Fitting a minibinder to a Roseomonas thioredoxin

A protein surface made of strand, loop and helix poses several chemical problems at once. Exposed backbone needs hydrogen-bond partners, nonpolar side chains need cover, and charged groups need either water or a suitable neighbor. The site considered here, on a thiol reductase thioredoxin from Roseomonas, has all of these features, and a 65-residue minibinder has to accommodate them in one small fold.

The target sequence, which may be one domain of the protein: MASIIAFSAFGRLPMRPVTDPELDSVLAESAPGEVSILYLWGSRCADCDAVRTALRSKPESFRWPGVRWLESDLRDDLRLATRFGLLGIPAFLIFAGRRPRGRITGWPGVPTFTRLVGEQLQRLH

The starting binder: MKKISEREALSQPVEPVYVWDDERDRVIQQELRDGEYVVHYDRKTGEVYISEKSELEEVIKYLKA

Co-folded model of the target and the binder:
């Protein structure tokens, strides 16, 4: 419902909003073998605008079997940025179940992003 | 090297960086897109610093000492 009132930064890719206090329990809900990607973003972020454009134009480039998307808007709540030592947005934190397995900070464009994520998913097998 | 807030750091356009596997005890660095500055996060203290890229090796030695 959130994306209907304003055009979502995520296009048609479903993303679950999460805050720092919720993150551990949300990750604990993971199915066996499920990977969560946590997208961290905010306002006045040109690269976040580029991610939004890519999500709207190429949503299937962001779908992998066994991957769910989480998101957090850092405009009013930096707790996740502080927790993970983030020094830039957009950021993409990759979890296998509850374990942090890697991150991408900044926006390298769709071809590079999808290659990096695909490579990390292969390493998790 | 100058201490800054995390919100100030996050307002800067950054070069993309990728970190895999959890060697997480190190100082985290993020190069800014302008190519002149690097932001540093000291995971032991929680403090954030900015320095010139030319000082990178000196800053790394200081923060990891």
């Amino acid at each position: 419902m959130a994306s209907i009132i304003a055009f979502s930064a995520f296009g048609r890719l479903p993303m679950r909003p999460v805050t720092d206090p919720e993150l551990d329990s949300v990750l604990a809900e993971s199915a066996p073998g499920e990977v969560s990607i946590l997208y961290l973003w905010g306002s006045r972020c040109a690269d976040c605008d580029a991610v939004r454009t890519a999500l709207r134009s190429k949503p299937e480039s962001f779908r992998w079997p066994g991957v769910r998307w989480l998101e957090s808007d850092l405009r009013d709540d930096l707790r996740l940025a502080t927790r993970f030592g983030l020094l830039g947005i957009p950021a993409f934190l990759i979890f296998a179940g509850r374990r942090p397995r890697g991150r991408i900070t900044g926006w390298p464009g769709v071809p590079t992003f999808t290659r990096l994520v695909g490579e990390q998913l292969q390493r998790l097998h | 090297m100058k201490k800054i807030s995390e919100r100030e750091a996050l307002s800067q356009p950054v070069e993309p960086v990728y970190v895999w596997d959890d060697e997480r005890d190190r100082v985290i660095q993020q190069e800014l897109r302008d190519g002149e500055y690097v932001v540093h996060y000291d995971r032991k203290t929680g403090e954030v610093y900015i320095s010139e890229k030319s000082e990178l090796e000196e800053v790394i030695k200081y923060l990891k000492a």

All structures and effects on binding described here are computed predictions, and none has been measured. Each variant is made from the best design so far, called the template, and compared with it.

In the starting model, the binder's first strand pairs with a target strand through backbone hydrogen bonds, binder Val17 to target Thr105 and binder Val19 to target Arg103. The binder's first helix lies against target Leu78, Ala81 and Thr82, and side chains from that helix and two further strands gather around Leu87, in a target loop.

The Q30T variant, changed in the binder's second strand, is predicted to bind worse and is dropped. Binder Gln30 rests against target Leu87, whereas the threonine version cannot be placed on the target with confidence. Threonine is shorter and branches close to the backbone, so it may be unable to reach the leucine as glutamine does.

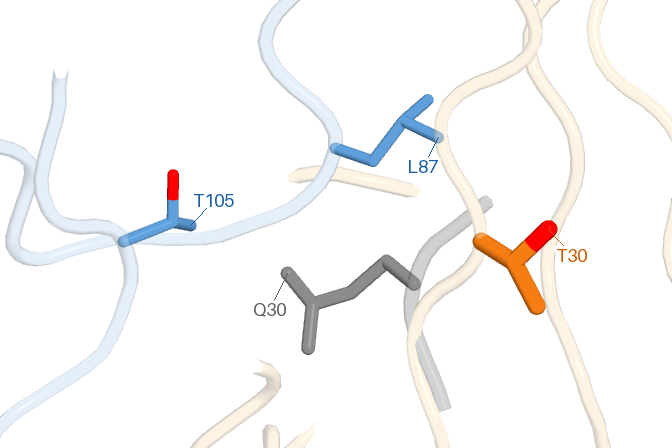
Q30T overlaid on the template's pose near target Leu87 and Thr105, with the old side chain in gray, the new one in orange and target residues in blue. Only one of the repeated predictions is pictured each time, with dashes for its possible hydrogen bonds; some don't hold up in repeat predictions, and the text doesn't count them.

Against the template, R24E is predicted to leave binding about the same. Arg24, in a binder loop, sits close to another positive charge, target Arg103. Glutamate removes that pairing but finds no stable contact of its own, which suggests that the repulsion costs little. The template keeps its arginine.

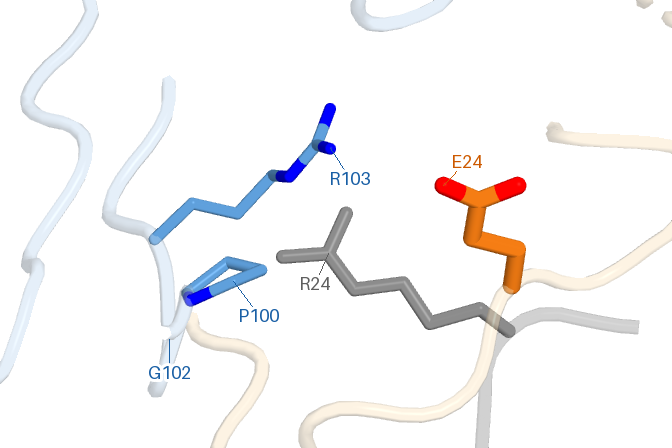
R24E with target Pro100, Gly102 and Arg103.

Once V14K/P16F is in the sequence, affinity is expected to be lower. Both positions lie in the loop leading into the binder's first strand, where Val14 touches target Gly88 and Pro16 lies against target Trp107 and Pro108. The variant has no reliable modelled pose. Two compact residues have become larger, one of them charged, and either change could be responsible.

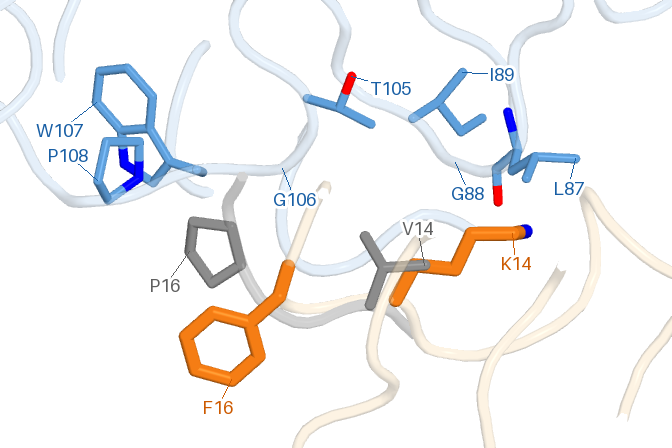
V14K/P16F overlaid on the template's pose, with target residues including Gly88, Trp107 and Pro108.

The E15D/D22N variant is predicted to bind worse and is set aside. These binder loop residues only graze the target, Glu15 at Thr105 and Asp22 at Pro100 and Arg101, yet shortening one and neutralizing the other leaves the binder's placement uncertain. Such light contacts do not explain the loss.

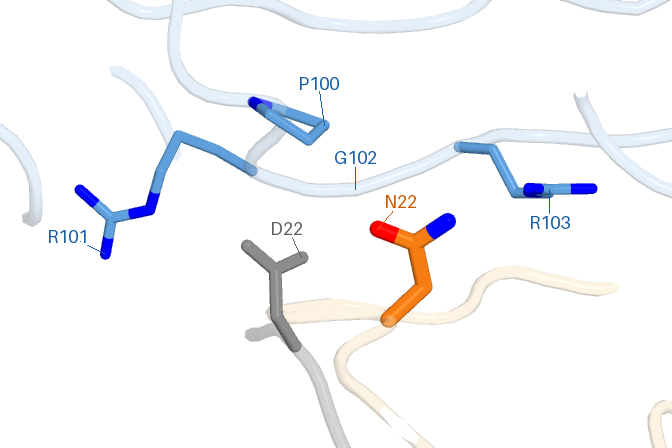
The D22N change of E15D/D22N, beside target Pro100 through Arg103.

Compared with the template, R33L gives a poorer predicted binder. Arg33 reaches from a binder loop to form a salt bridge with target Asp47, and with leucine there no convincing complex emerges. A hydrocarbon side chain offers a carboxylate neither charge nor hydrogen bonds, which is the likely reason.

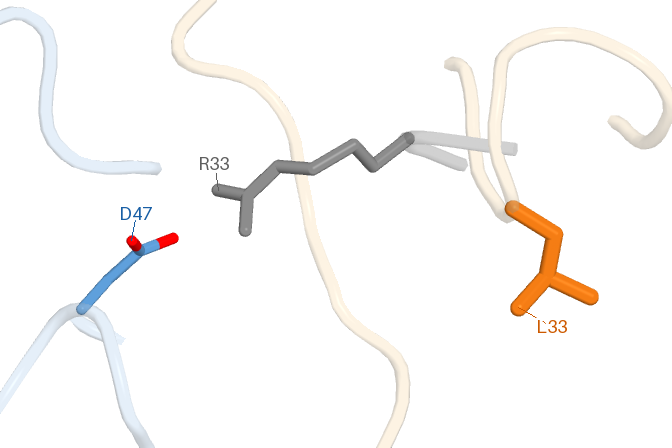
R33L overlaid on the template's pose beside target Asp47.

With H40Y in the binder's third strand, predicted affinity is higher, and this variant becomes the template. Histidine and tyrosine both just brush target Leu87, so direct contact does not account for the gain. Elsewhere, binder Ile28 picks up a contact with target Gly85. Tyrosine is generally well suited to strands and may help settle the sheet that faces this target loop.

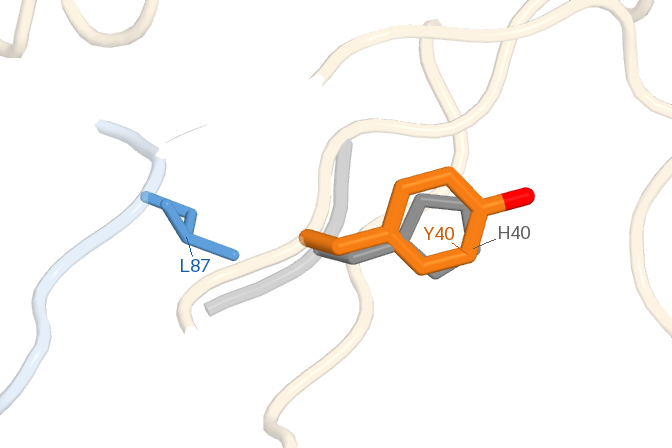
H40Y with target Leu87.

The D21W variant is dropped, as it is predicted to bind worse. Asp21, in the loop after the binder's first strand, holds target Arg101 through both a backbone hydrogen bond and a salt bridge. The tryptophan version has no dependable pose. It cannot make the salt bridge, and its bulk may also disturb the backbone pairing.

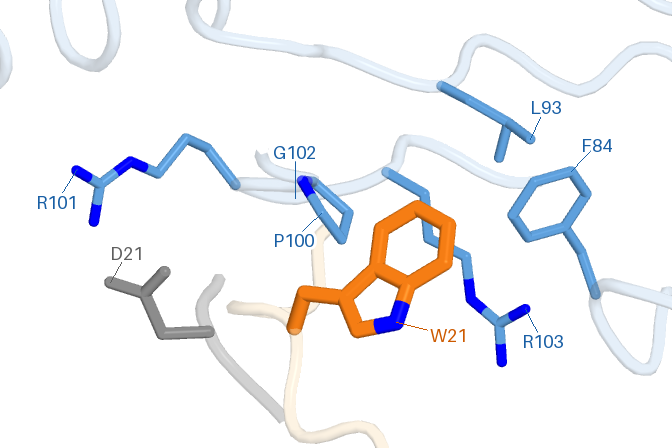
D21W with target residues including Phe84, Leu93 and Arg101.

Against the template, R7F is predicted to weaken binding. Arg7, on the binder's first helix, lies against target Leu78. Phenylalanine might seem a natural partner for a leucine, but the resulting complex is uncertain. Arginine's flexible stem can supply nonpolar contact too, and perhaps fits where a rigid ring does not.

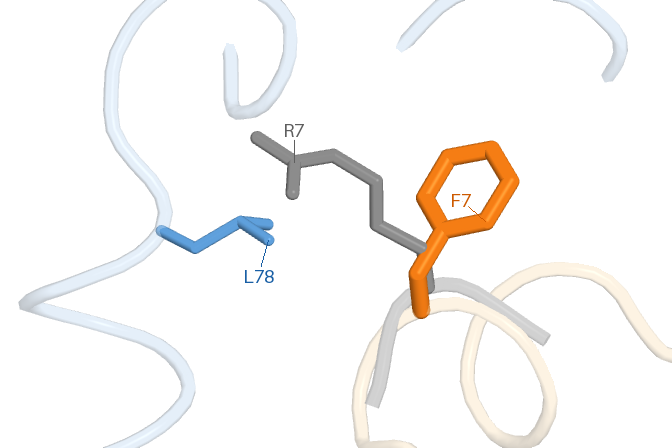
R7F with target Leu78.

Once R33Y is in the sequence, computed affinity is far lower. The salt bridge from binder Arg33 to target Asp47 is gone, and the binder has no well-defined position. Tyrosine can donate a hydrogen bond, unlike the leucine tried earlier, but a neutral hydroxyl on a stiff ring appears to be a poor substitute for a positive charge.

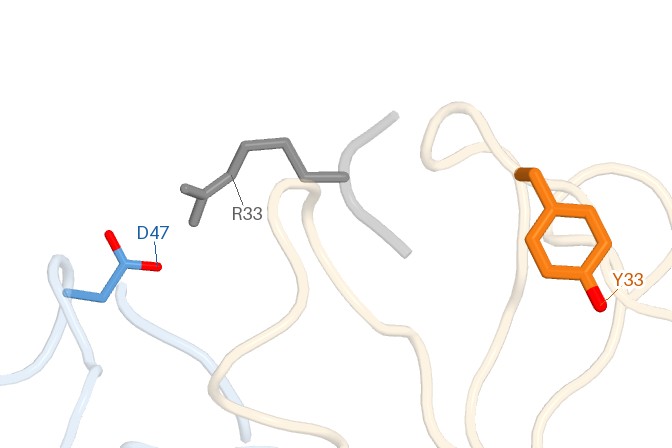
R33Y overlaid on the template's pose beside target Asp47.

The E6I/V19N variant is a keeper, predicted to bind better, and both changes join H40Y in the template. On the binder's first helix, Glu6 touches target Thr82 and hydrogen-bonds to its side chain and backbone, while Ile6 sits against target Ala81 instead. In the first strand, binder Asn19 keeps the backbone hydrogen bond that valine makes to target Arg103, although nearby binder Asp21 loses its backbone bond to target Arg101.

Hydrogen bonds at a surface compete with water, so exchanging them for a nonpolar contact can pay. That is one plausible reading here, but the two changes arrive together and neither can be given the credit.

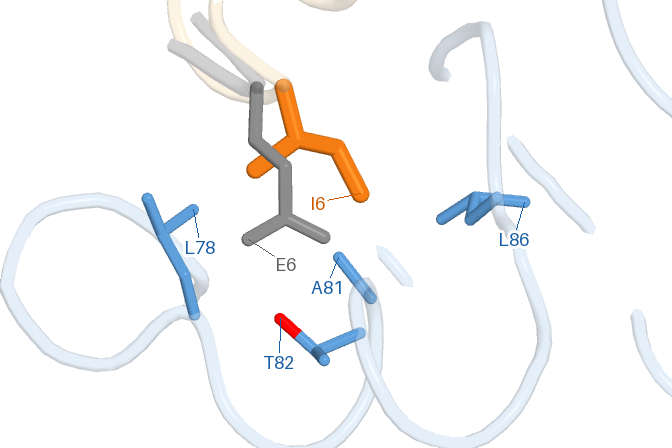
The E6I change of E6I/V19N, with target Leu78, Ala81, Thr82 and Leu86.

Relative to this template, R33N makes a much poorer predicted binder. Binder Arg33 again gives up its salt bridge to target Asp47, and no trustworthy pose results. Asparagine is polar, but short and uncharged. With aliphatic, aromatic and amide replacements all faring worse, the simplest inference is that this position needs arginine's charge, its reach or both.

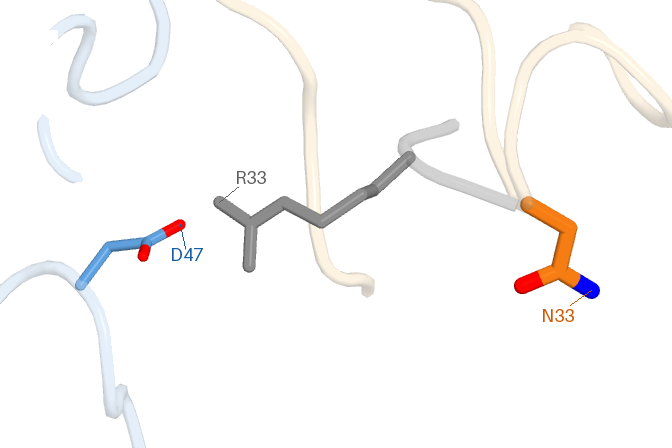
R33N overlaid on the template's pose beside target Asp47.

With W20P in place, predicted affinity rises, and the change is carried into the template. Trp20, just past the binder's first strand, spreads over target Ile94, Gly102, Ile104, Leu116 and Gln120. The much smaller proline touches target Arg123 and accepts a hydrogen bond from target Gln120 through its backbone. Its neighbors gain as well: binder Tyr18 now hydrogen-bonds to target Gln120, and binder Asp22 meets target Gly102 and forms a salt bridge with target Arg103.

Proline restricts the backbone, and removing the indole frees space. Either effect could let the surrounding segment fit better, so a large side chain's own contacts can be a poor guide to its worth.

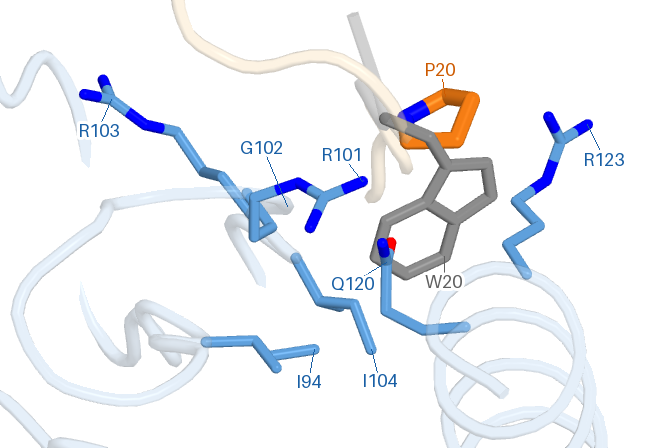
W20P with target residues including Ile94, Ile104, Gln120 and Arg123.

The R7F variant, now made on the updated template, is predicted to bind worse and is dropped. Here binder Arg7 both touches target Leu78 and hydrogen-bonds to the backbone of target Arg75, while phenylalanine makes no lasting contact. Farther away, binder Asp22 moves to target Pro100, losing its contact with Gly102 and its salt bridge to Arg103. The two results for R7F suggest that this spot suits a flexible chain with a polar tip.

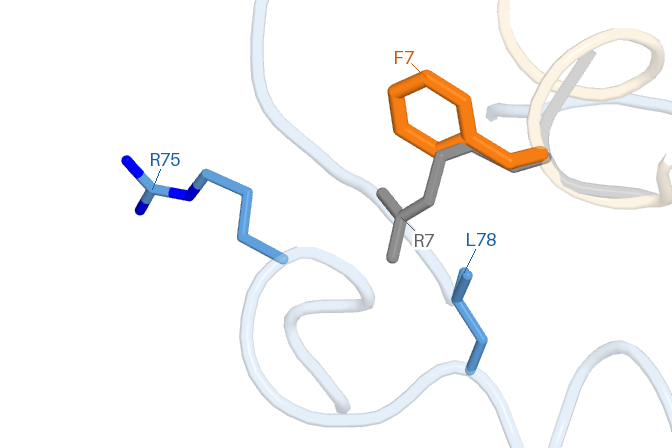
R7F with target Arg75 and Leu78.

Against the template, Y18L is predicted to leave a far poorer binder. From the binder's first strand, Tyr18 lies on target Ile104, Leu116 and Gln120 and hydrogen-bonds to that glutamine. The leucine version cannot be positioned reliably. It is still hydrophobic but has neither ring nor hydroxyl, so nonpolar character alone seems insufficient.

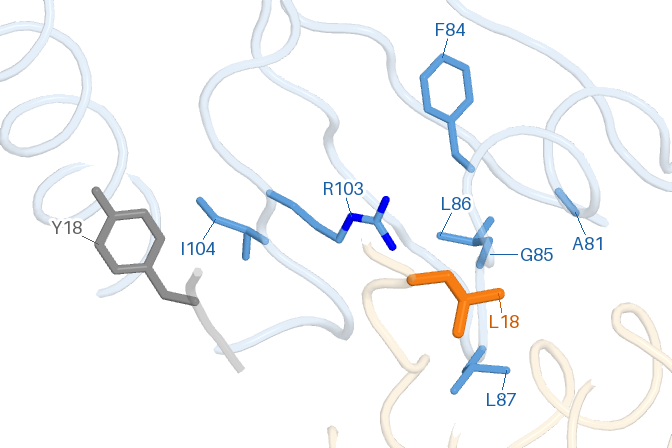
Y18L overlaid on the template's pose, with target residues including Leu87, Arg103 and Ile104.

Once Y18F is in the sequence, expected affinity is far lower, again without a clear bound arrangement. This is a sharper comparison, because phenylalanine keeps the ring of binder Tyr18 and lacks only its hydroxyl. The result points to that group, and probably its hydrogen bond to target Gln120, as an important part of this template's interface.

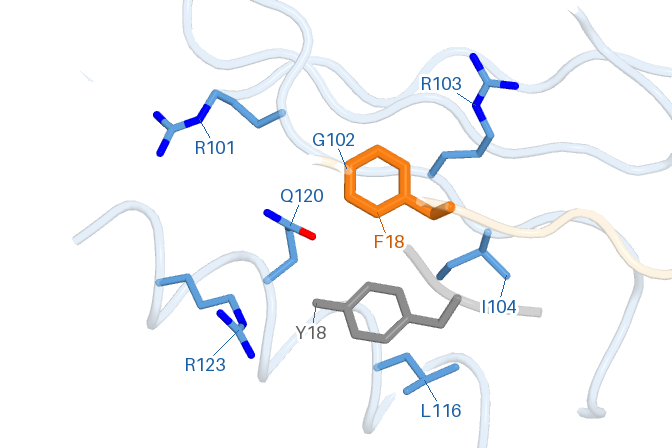
Y18F overlaid on the template's pose, with target residues including Ile104, Leu116 and Gln120.

The V48T variant is predicted to bind far worse and is discarded. Val48, in the binder's fourth strand, touches target Leu87, but threonine keeps no consistent contact and the whole binder shifts. Binder Arg7 loses its hydrogen bond to target Arg75, binder Leu10 leaves target Leu87, and binder Val14 leaves target Gly88. Threonine has nearly the shape of valine, so the likely problem is a hydroxyl in place of a methyl group within a nonpolar cluster.

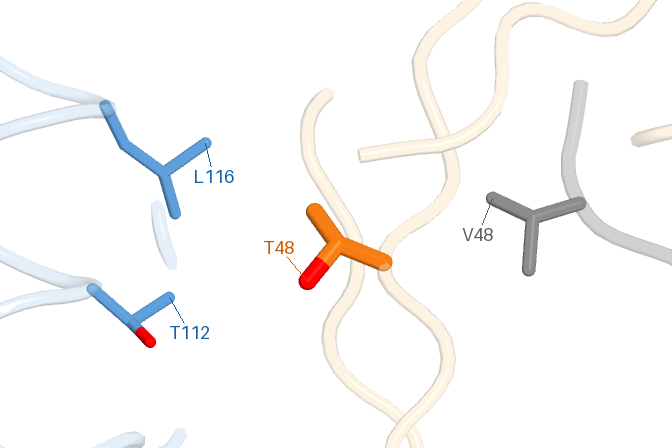
V48T with the old binder overlaid on the variant's pose, showing target Thr112 and Leu116.

Compared with the template, V14K on its own gives a much weaker predicted binder. Binder Val14 fits against target Gly88, and with lysine the bound pose is in doubt. Glycine has no side chain, so its partner lies close to the target backbone, where a long, charged residue may find too little room or water. The lysine could also explain the V14K/P16F result, though the template differs and the effect of P16F remains unknown.

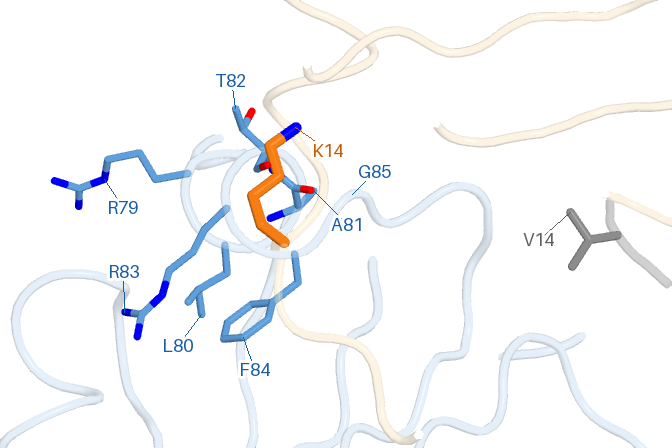
V14K overlaid on the template's pose, with target Arg79 through Gly85.

With Y18H/Y40I in the sequence, predicted affinity is lower, and the template stands. Binder His18 keeps the hydrogen bond to target Gln120 and the contacts with target Ile104 and Leu116, but no longer packs against the glutamine. Binder Ile40, like tyrosine, only skims target Leu87, and binder Asp22 loses touch with target Gly102. The loss is milder than with Y18L or Y18F, consistent with a role for the hydrogen bond, but it cannot be divided between the two changes.

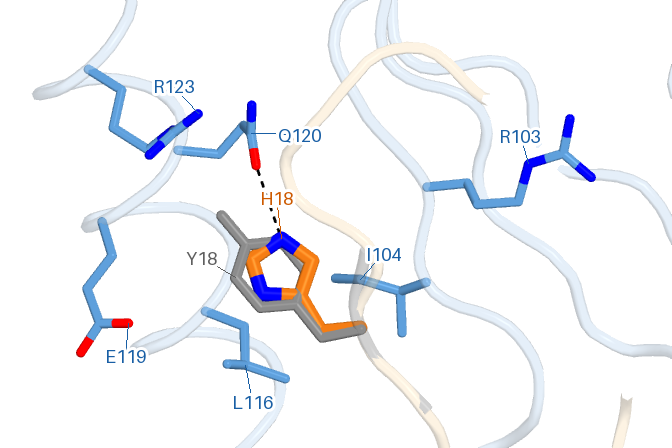
The Y18H change of Y18H/Y40I, with target residues including Ile104, Leu116 and Gln120.

The best design of the series carries E6I/V19N/W20P/H40Y. It is predicted to bind far better than the start, and its interface is modelled with confidence.

Its sequence: MKKISIREALSQPVEPVYNPDDERDRVIQQELRDGEYVVYYDRKTGEVYISEKSELEEVIKYLKA

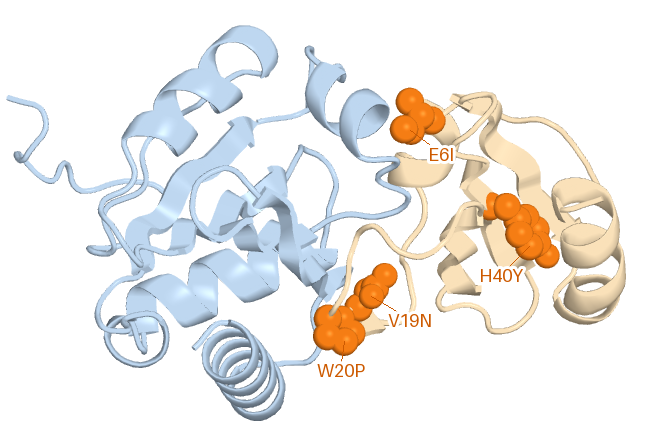
The whole final complex, with the target in pale blue, the binder in pale orange and the side chains of E6I/V19N/W20P/H40Y as orange spheres.

For this target, the predictions favor a binder that pairs with the exposed strand and surrounds Leu87. Binder Val17, Asn19, Asp21 and Asp22 make backbone hydrogen bonds along target Thr105, Arg103 and Arg101 in the final model, while binder Leu10, Ile28, Gln30, Val39, Tyr41 and Val48 enclose the leucine. Compact nonpolar side chains are preferred at binder positions 14 and 48, and glutamine over threonine at 30.

Around that center, the favored binder side chains combine reach with a specific polar partner: Tyr18 for target Gln120, Arg33 for target Asp47, Asp21 beside target Arg101, and Arg7 for the backbone of target Arg75. The models also prefer proline to tryptophan at binder position 20, tyrosine to histidine at 40, and Ile6 with Asn19 as a pair. They argue against lysine at 14, threonine at 48, a bulky ring at 7 or 21, a neutral residue at 33, and removing the hydroxyl from Tyr18.